Biochemist: The target is an ASCH domain-containing protein from the Terrabacteria group: MYALSMYEEYLLVILKGVRPCDVRLHPTNKRGKIALIKSKTNRIYGYVDFISIDQISYEDYVYWHVGENFTYEDAEYEIESNNYLGQNKFKRAYMYNFKNPVLFDIPKKITILNKTGSWIEFDEKEIQEGYKKQSLF

The starting minibinder is: GISDRELRRLVKKMKISPEELAEVLKKNKKYVMGVLFTLAIMAHKYPKDPKVMKYIEDSLNALLEVFKDEPELKEVVEGAYDIMLYYKRKAEQ

Co-folded model of the target and the binder:
């Protein structure tokens, strides 16, 4: 089974249904049921159904990530830096669309079998031990 | 009208009251999720700032009221409220 890696604040908004997507600089052919894993950990927080990808601009991608710095000026700086220095290597980005979020009561520890970029492979049997749908709370 | 980006900027700076925010979002439901994300991230960044946390709570309560008859939007606002409480509780430990 595949898991997509991200920071906890993004995991929670996705798994609580507040955000129906994640934005990335690279496309993928992965679809269907995936897990969400906290970056730099082996902890699975829940599942989503990965439905589709939309192509978006790099500008849109940057604005979807403004949360880390919370400034509009930082977003403009990122866009200008990408354009101004001839480093316009990010001309497009991708919105990964999710449905049917399921947040586990407690994050489940798994064994990482393979890691490629933000994608992790693991054995789903490690999390089939009767975890119920419900919040971290 | 106001753009999604400008509205989120006003929220981040707490330059729009919770009551005004709720009325704007009642008329612009397409912006609801972006604003809820902004509020959730503010709770993550400033969970020990009582002015920020009160603004988030007051904003979420105003949104629960204006969307009380819209189950799907109400559920999404409740999700953001749960995230706020998670960060508030974590900061108190």

Structural biologist: All the structures here are computed, as are the effects on binding judged from them; nothing is measured.

Biochemist: What does Ile41Met do in the binder's third helix?

Structural biologist: It is predicted to be beneficial, and this mutant becomes the reference. Ile41 lies against the target's Glu9, Gly67 and Phe70, whereas methionine keeps only Glu9, and binder Lys12 loses its hydrogen bond to the Phe70 backbone. A flexible, unbranched chain may fit more comfortably, but the contacts don't explain the gain.

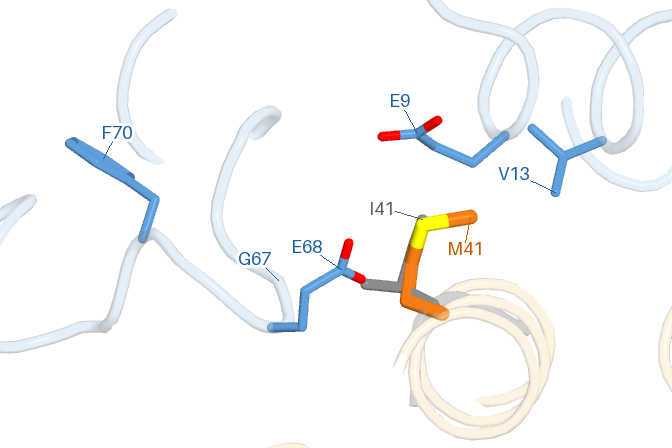
Ile41Met near target Glu9, Gly67 and Phe70, with the old side chain gray, the new one orange and target residues blue. Each close-up shows one of several predicted models, with close polar atoms joined by dashes; the discussion ignores those that don't recur across predictions.

Biochemist: And Ile83Trp, in the fifth helix?

Structural biologist: That is expected to reduce affinity sharply. Ile83 nestles against the target's Leu12, Val13 and the stem of Lys16. With tryptophan the binder cannot be placed reliably, perhaps because the ring is too large for that spot.

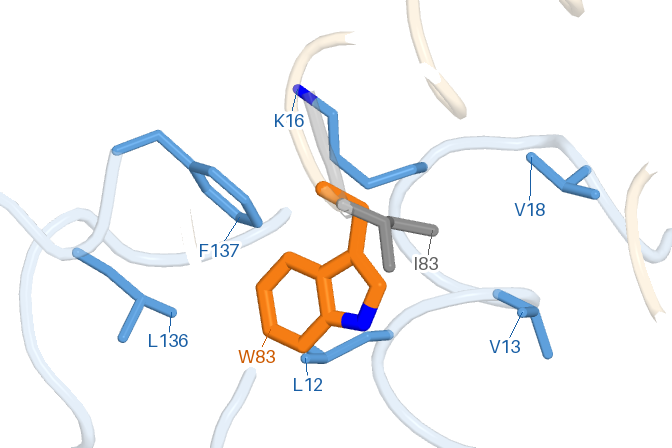
Ile83Trp laid onto the reference pose, beside target Leu12, Val13 and Lys16.

Biochemist: What about Met33Asp, in the third helix?

Structural biologist: The prediction is neutral, so the reference stays. Methionine rests on the target's Pro20, while the shorter, charged aspartate only grazes Val18 and Pro20. That hydrophobic contact seems to contribute little.

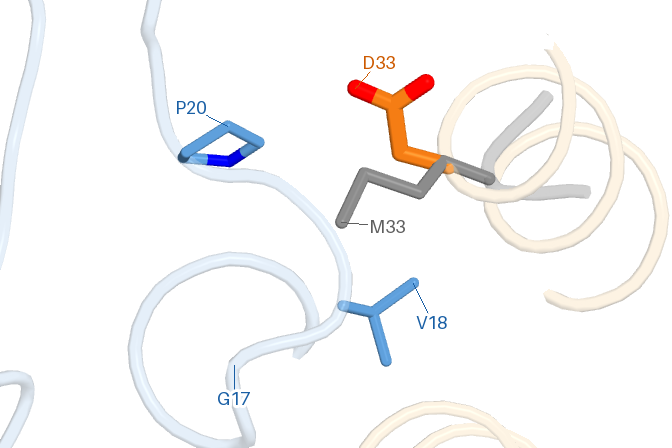
Met33Asp beside target Gly17, Val18 and Pro20.

Biochemist: Suppose we combine Asp4Tyr, Arg5Trp, Met33Phe and Arg89Tyr.

Structural biologist: Together they are expected to hurt. In the first helix, Trp5 keeps arginine's contacts with target Tyr63 and Tyr72 and adds Val66. Phe33 reaches target Val18 as well as Pro20, and binder Arg8 gains a hydrogen bond to the target's Gly67 backbone. However, neither new tyrosine engages the target steadily, and binder Tyr86 loses target Phe137. No single substitution can be blamed.

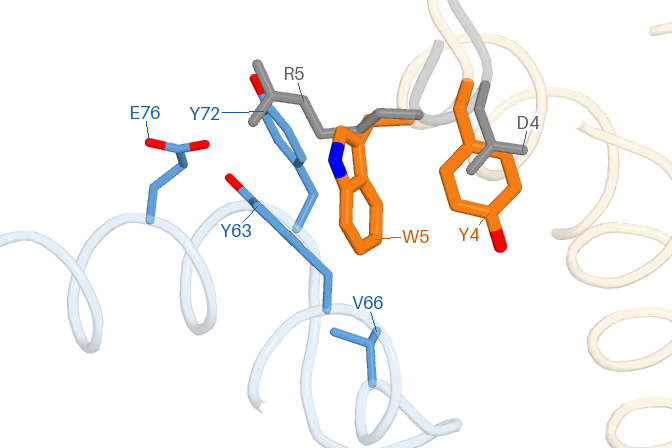
Arg5Trp and Asp4Tyr near target Tyr63, Val66 and Tyr72.

Biochemist: How do Arg5Phe, His44Tyr and Arg89Lys fare?

Structural biologist: They are predicted to be harmless, with no gain to carry forward. Phe5 lies on the target's Tyr63 and Tyr72 as arginine does, and Tyr44 takes over histidine's contact with target Glu9. Lys89 gives up only a glancing contact with target Phe137. Much the same surface is covered, which may explain the tie.

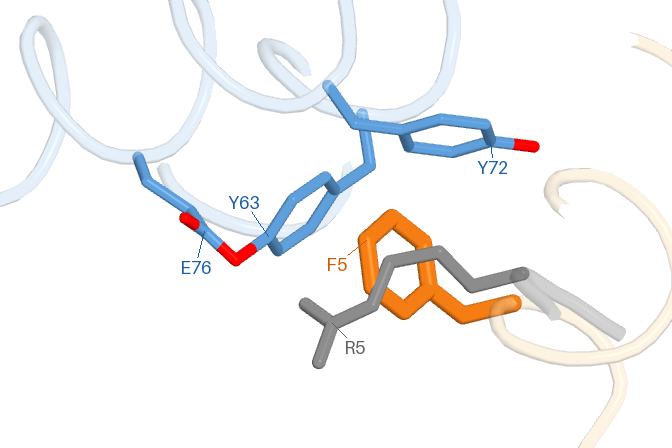
Arg5Phe beside target Tyr63 and Tyr72.

Biochemist: What happens with Arg5Leu, Met33Ile, Lys45Gln and Arg89Pro?

Structural biologist: This set is predicted to be highly deleterious. In the reference, Arg5 meets the target's Tyr63 and Tyr72, Met33 its Pro20 and Lys45 its Glu68, but the mutant has no dependable docking. Proline could disrupt the fifth helix, and glutamine removes a positive charge beside a glutamate, though neither is tested alone.

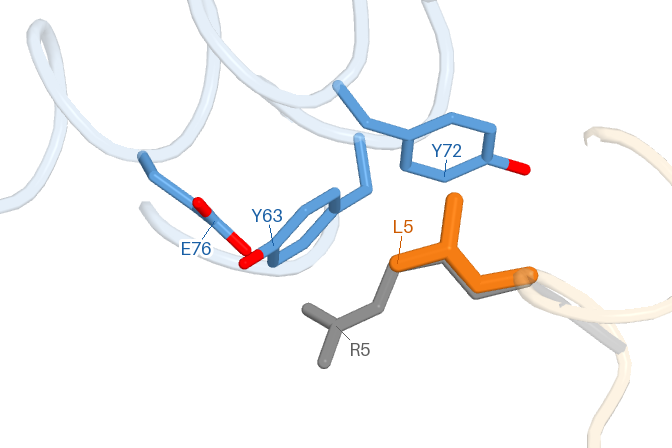
Arg5Leu laid onto the reference pose, near target Tyr63 and Tyr72.

Biochemist: And Met33Lys, Ile83His, Tyr86Met and Arg89His together?

Structural biologist: A large loss of affinity is expected, and the binding arrangement becomes uncertain. Histidine puts a polar ring where Ile83 meets the target's Leu12 and Val13. Methionine lacks the hydroxyl with which Tyr86 hydrogen-bonds to target Glu8. Either could matter, but their effects can't be separated from those at 33 and 89.

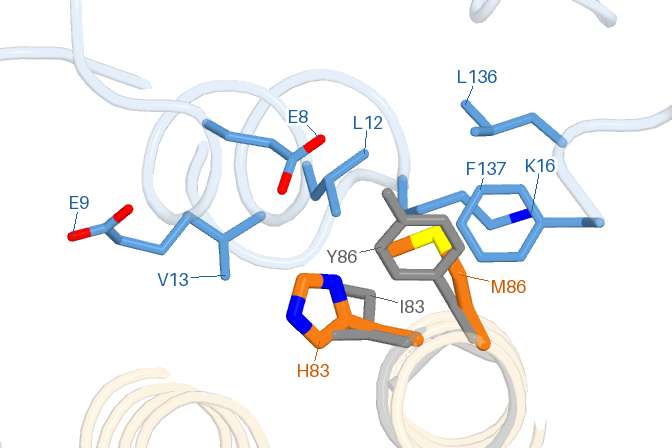
Ile83His and Tyr86Met laid onto the reference pose, near target Glu8, Leu12, Val13 and Lys16.

Biochemist: What of Arg5Lys, Gly79Ala, Tyr87Arg and Arg89Asp?

Structural biologist: They are predicted to be very harmful, leaving no trustworthy model of the complex. Apart from Arg5, the original residues only skim the target: Gly79 at Lys16 and Val18, Tyr87 at Glu9 and Leu12, and Arg89 at Phe137. Such light contacts don't reveal the cause.

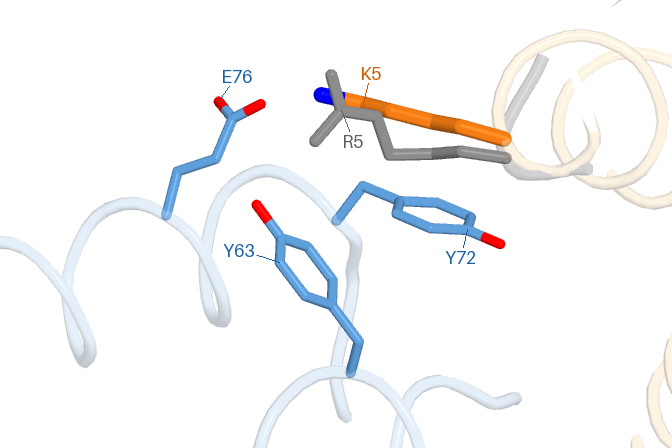
Arg5Lys laid onto the reference pose, near target Tyr63 and Tyr72.

Biochemist: How about Arg9Tyr, Ala80Ile and Tyr87Val?

Structural biologist: These are expected to hurt badly, and the binder's placement is unreliable. All three original residues make only faint contact, Arg9 with the target's Tyr72 and Ala80 with its Val18. Isoleucine might crowd the space alanine occupies, and valine is a poor helix former, but both explanations are guesses.

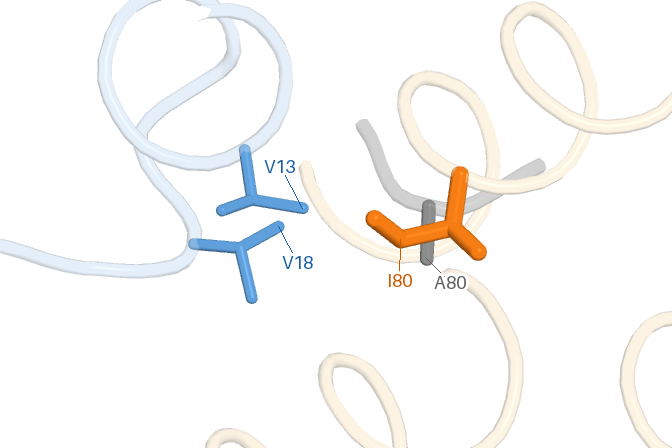
Ala80Ile near target Val13 and Val18.

Biochemist: What comes of Arg5Phe, Met14Gly, Met33Pro and Asp82Ser?

Structural biologist: The combination is predicted to be strongly deleterious, with no credible bound arrangement. Serine cannot keep Asp82's salt bridge to the target's Lys16, proline may distort the third helix, and glycine may loosen a binder loop away from the interface. Arg5Phe also appears in a neutral mutant, so suspicion falls on the others.

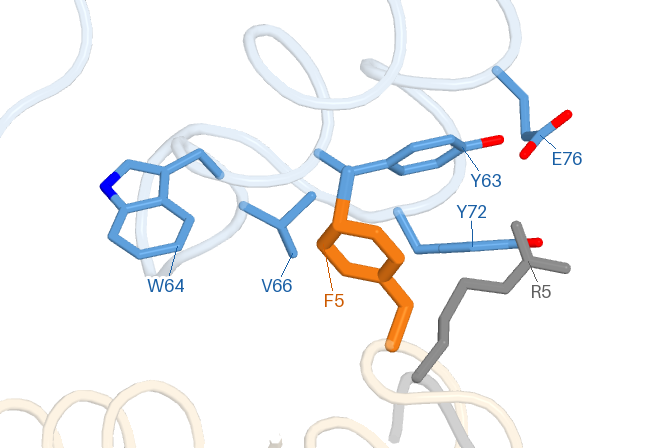
Arg5Phe near target Tyr63, Trp64 and Tyr72.

Biochemist: What does Tyr86Trp do alone?

Structural biologist: It is expected to reduce affinity greatly. Tyr86 hydrogen-bonds to the target's Glu8 and lies against its Leu12, Leu136 and Phe137. Tryptophan keeps Leu12 but moves to target Tyr45, Leu103 and Pro107, hydrogen-bonding to the Phe104 backbone. The whole binder shifts: its first helix gains target Thr71, while Arg5, Phe37 and His44 lose target Tyr72, Arg19 and Glu9, respectively. The new contacts apparently don't repay that displacement.

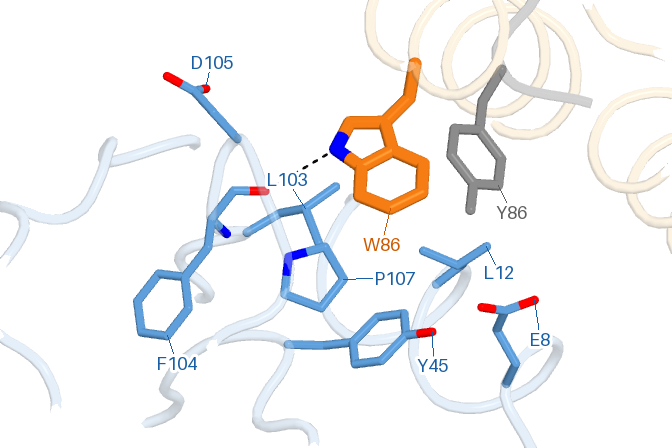
Tyr86Trp with target Glu8, Leu12, Tyr45, Leu103, Phe104 and Pro107.

Biochemist: And Tyr86Arg?

Structural biologist: That is predicted to be very harmful, and no convincing complex emerges. Arginine could in principle pair with the target's Glu8, but it has no aromatic ring for Leu12. Taken with tryptophan, this suggests the site needs tyrosine's particular mix of ring size and hydroxyl.

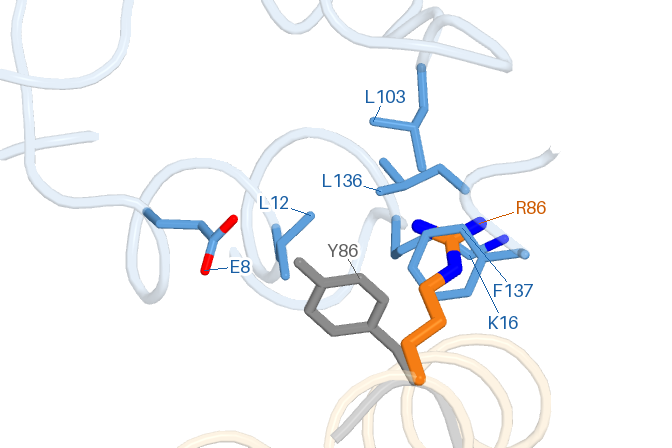
Tyr86Arg laid onto the reference pose, near target Glu8, Leu12, Leu136 and Phe137.

Biochemist: What about Phe37Tyr, Lys45Ser and Ile83Thr?

Structural biologist: Expect them to hurt severely; the predictions leave the binder's position in doubt. Phe37 sits against the target's Tyr10, Val13 and Arg19, and Ile83 shares Val13. Hydroxyls at both positions may be costly to bury, while serine probably falls short of target Glu68, which Lys45 touches. Their individual shares are unknown.

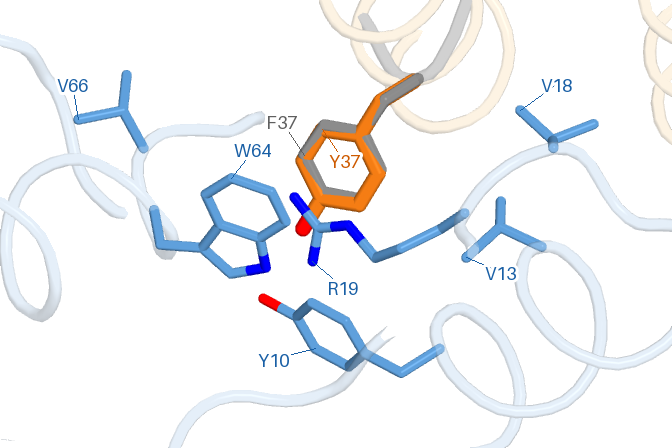
Phe37Tyr laid onto the reference pose, among target Tyr10, Val13, Arg19 and Trp64.

Biochemist: How does Tyr87Leu fare on its own?

Structural biologist: It is predicted to be highly deleterious, with no reliable docking. Tyr87 only brushes the target's Glu9 and Leu12, so lost contacts hardly explain it. Even a residue at the rim can matter.

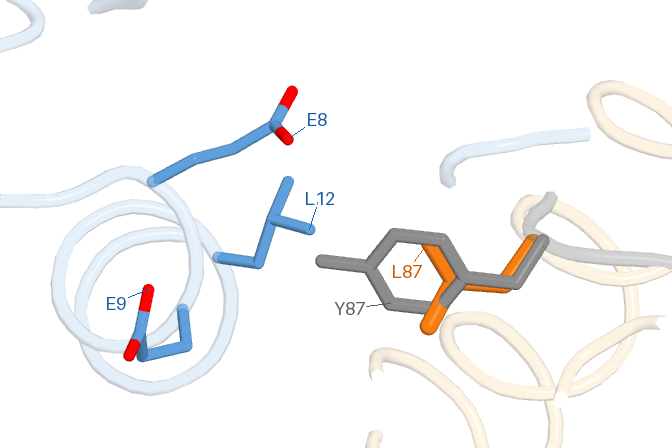
Tyr87Leu near target Glu8, Glu9 and Leu12.

Biochemist: And Tyr46Asn, Gly79Ser and Tyr87Glu?

Structural biologist: These are expected to enhance affinity, and all three enter the reference. Where Gly79 hardly reaches the target, serine rests against its Lys16 and hydrogen-bonds to that residue's backbone. Glu87 just grazes target Leu12, and loop position 46 stays off the interface. Elsewhere, binder Lys13 gains a salt bridge to target Glu73, His44 a hydrogen bond to target Glu9, and Val76 a contact with target Val18. Serine's bond is a plausible contributor, but it isn't isolated.

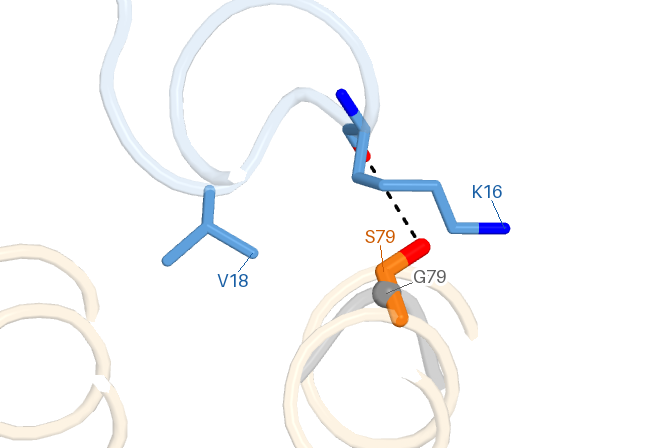
Gly79Ser beside target Lys16 and Val18.

Biochemist: What do Glu19Lys, Val24Ile and Tyr31Asp do?

Structural biologist: They are expected to reduce affinity substantially. These positions, in the second and third helices, make no lasting target contact before or after, yet binder Lys13 loses its salt bridge to target Glu73. The effect is presumably indirect, perhaps through the packing of the binder's own helices.

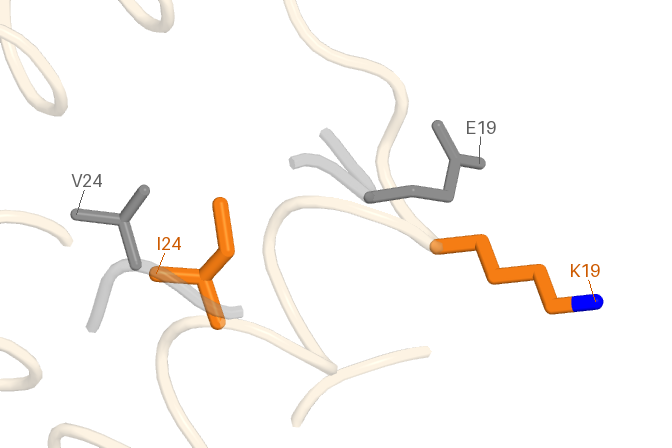
Glu19Lys and Val24Ile, with no target residue close enough to be drawn.

Biochemist: And Asp4Leu, Glu19Lys, Tyr31Asp and Met33Lys?

Structural biologist: This mutant is predicted to be helpful and becomes the reference. Asp4 has no steady partner, whereas leucine lies against the target's Trp64, a natural hydrophobic pairing. Lys33 keeps the contact that methionine now makes with target Val18, probably through its aliphatic stem. Lys19 and Asp31 remain off the interface. Their presence here casts suspicion on Val24Ile in the previous mutant, although Leu4 or Lys33 could instead be offsetting their cost.

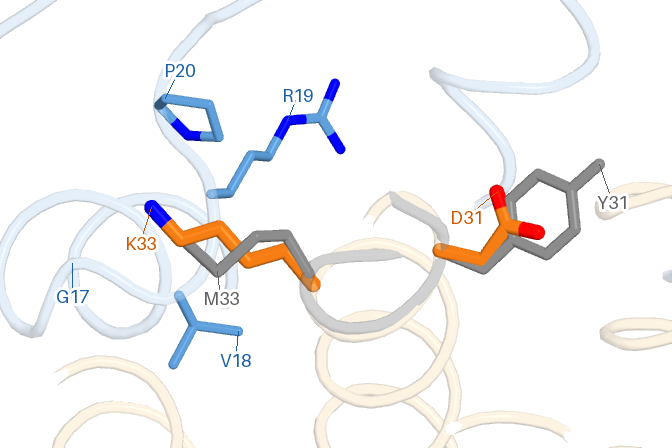
Met33Lys and Tyr31Asp near target Val18, Arg19 and Pro20.

Biochemist: What about Glu87Leu?

Structural biologist: It is expected to hurt greatly, and the binder can no longer be placed with confidence. Glu87 makes only slight contact with the target's Leu12, so the contacts offer little explanation. Leucine now fares poorly in two backgrounds, suggesting that a purely aliphatic side chain doesn't suit this edge.

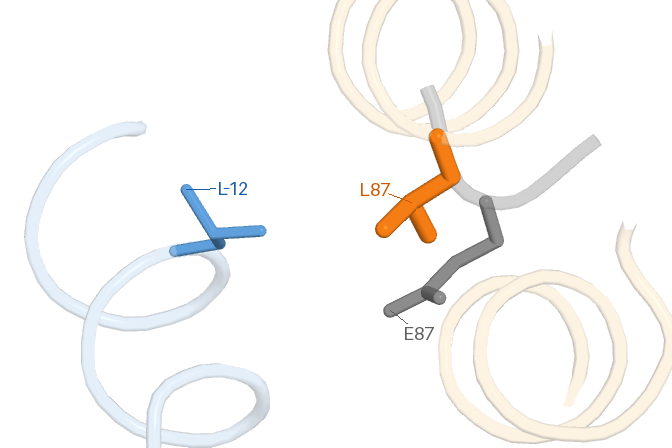
Glu87Leu beside target Leu12.

Biochemist: Which design comes out best overall?

Structural biologist: The one carrying Asp4Leu, Glu19Lys, Tyr31Asp, Met33Lys, Ile41Met, Tyr46Asn, Gly79Ser and Tyr87Glu. Its interface is confidently modelled, and it is predicted to bind far better than the starting design: GISLRELRRLVKKMKISPKELAEVLKKNKKDVKGVLFTLAMMAHKNPKDPKVMKYIEDSLNALLEVFKDEPELKEVVESAYDIMLYEKRKAEQ

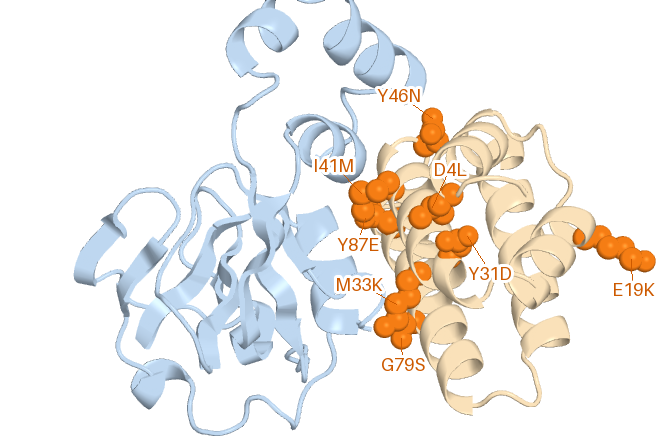
The whole final complex, with the target pale blue, the binder pale orange and the side chains that differ from the start as orange spheres.

Biochemist: So what does this target want from a binder?

Structural biologist: The predictions favor a closely fitted hydrophobic center on the target's Tyr10, Leu12 and Val13. The binder supplies it with phenylalanine at 37, flexible methionine at 41 and medium-sized isoleucine at 83. Tyrosine at 86 both covers target Leu12 and hydrogen-bonds to target Glu8.

Around that center, the favored design offers complementary polar groups. Its Asp82 and Ser79 hold the target's Lys16, and its Lys90 pairs with target Glu8, though close to the like charge of target Lys38. In the binder's first helix, Arg5 pairs with target Glu59, and Arg9 and Lys13 with target Glu73, while Leu4, Arg8 and Lys12 cover the aromatic patch of target Trp64 and Tyr72. Most of these are not tested singly. Binder position 33 appears tolerant, accepting methionine, aspartate or lysine.

The predictions argue against tryptophan at 83, tryptophan or arginine at 86, and leucine at 87, where tyrosine or glutamate is accommodated. More tentatively, since the evidence comes from combined substitutions, they disfavor polar side chains at 37 and 83, proline within the helices, and losing the acid at 82.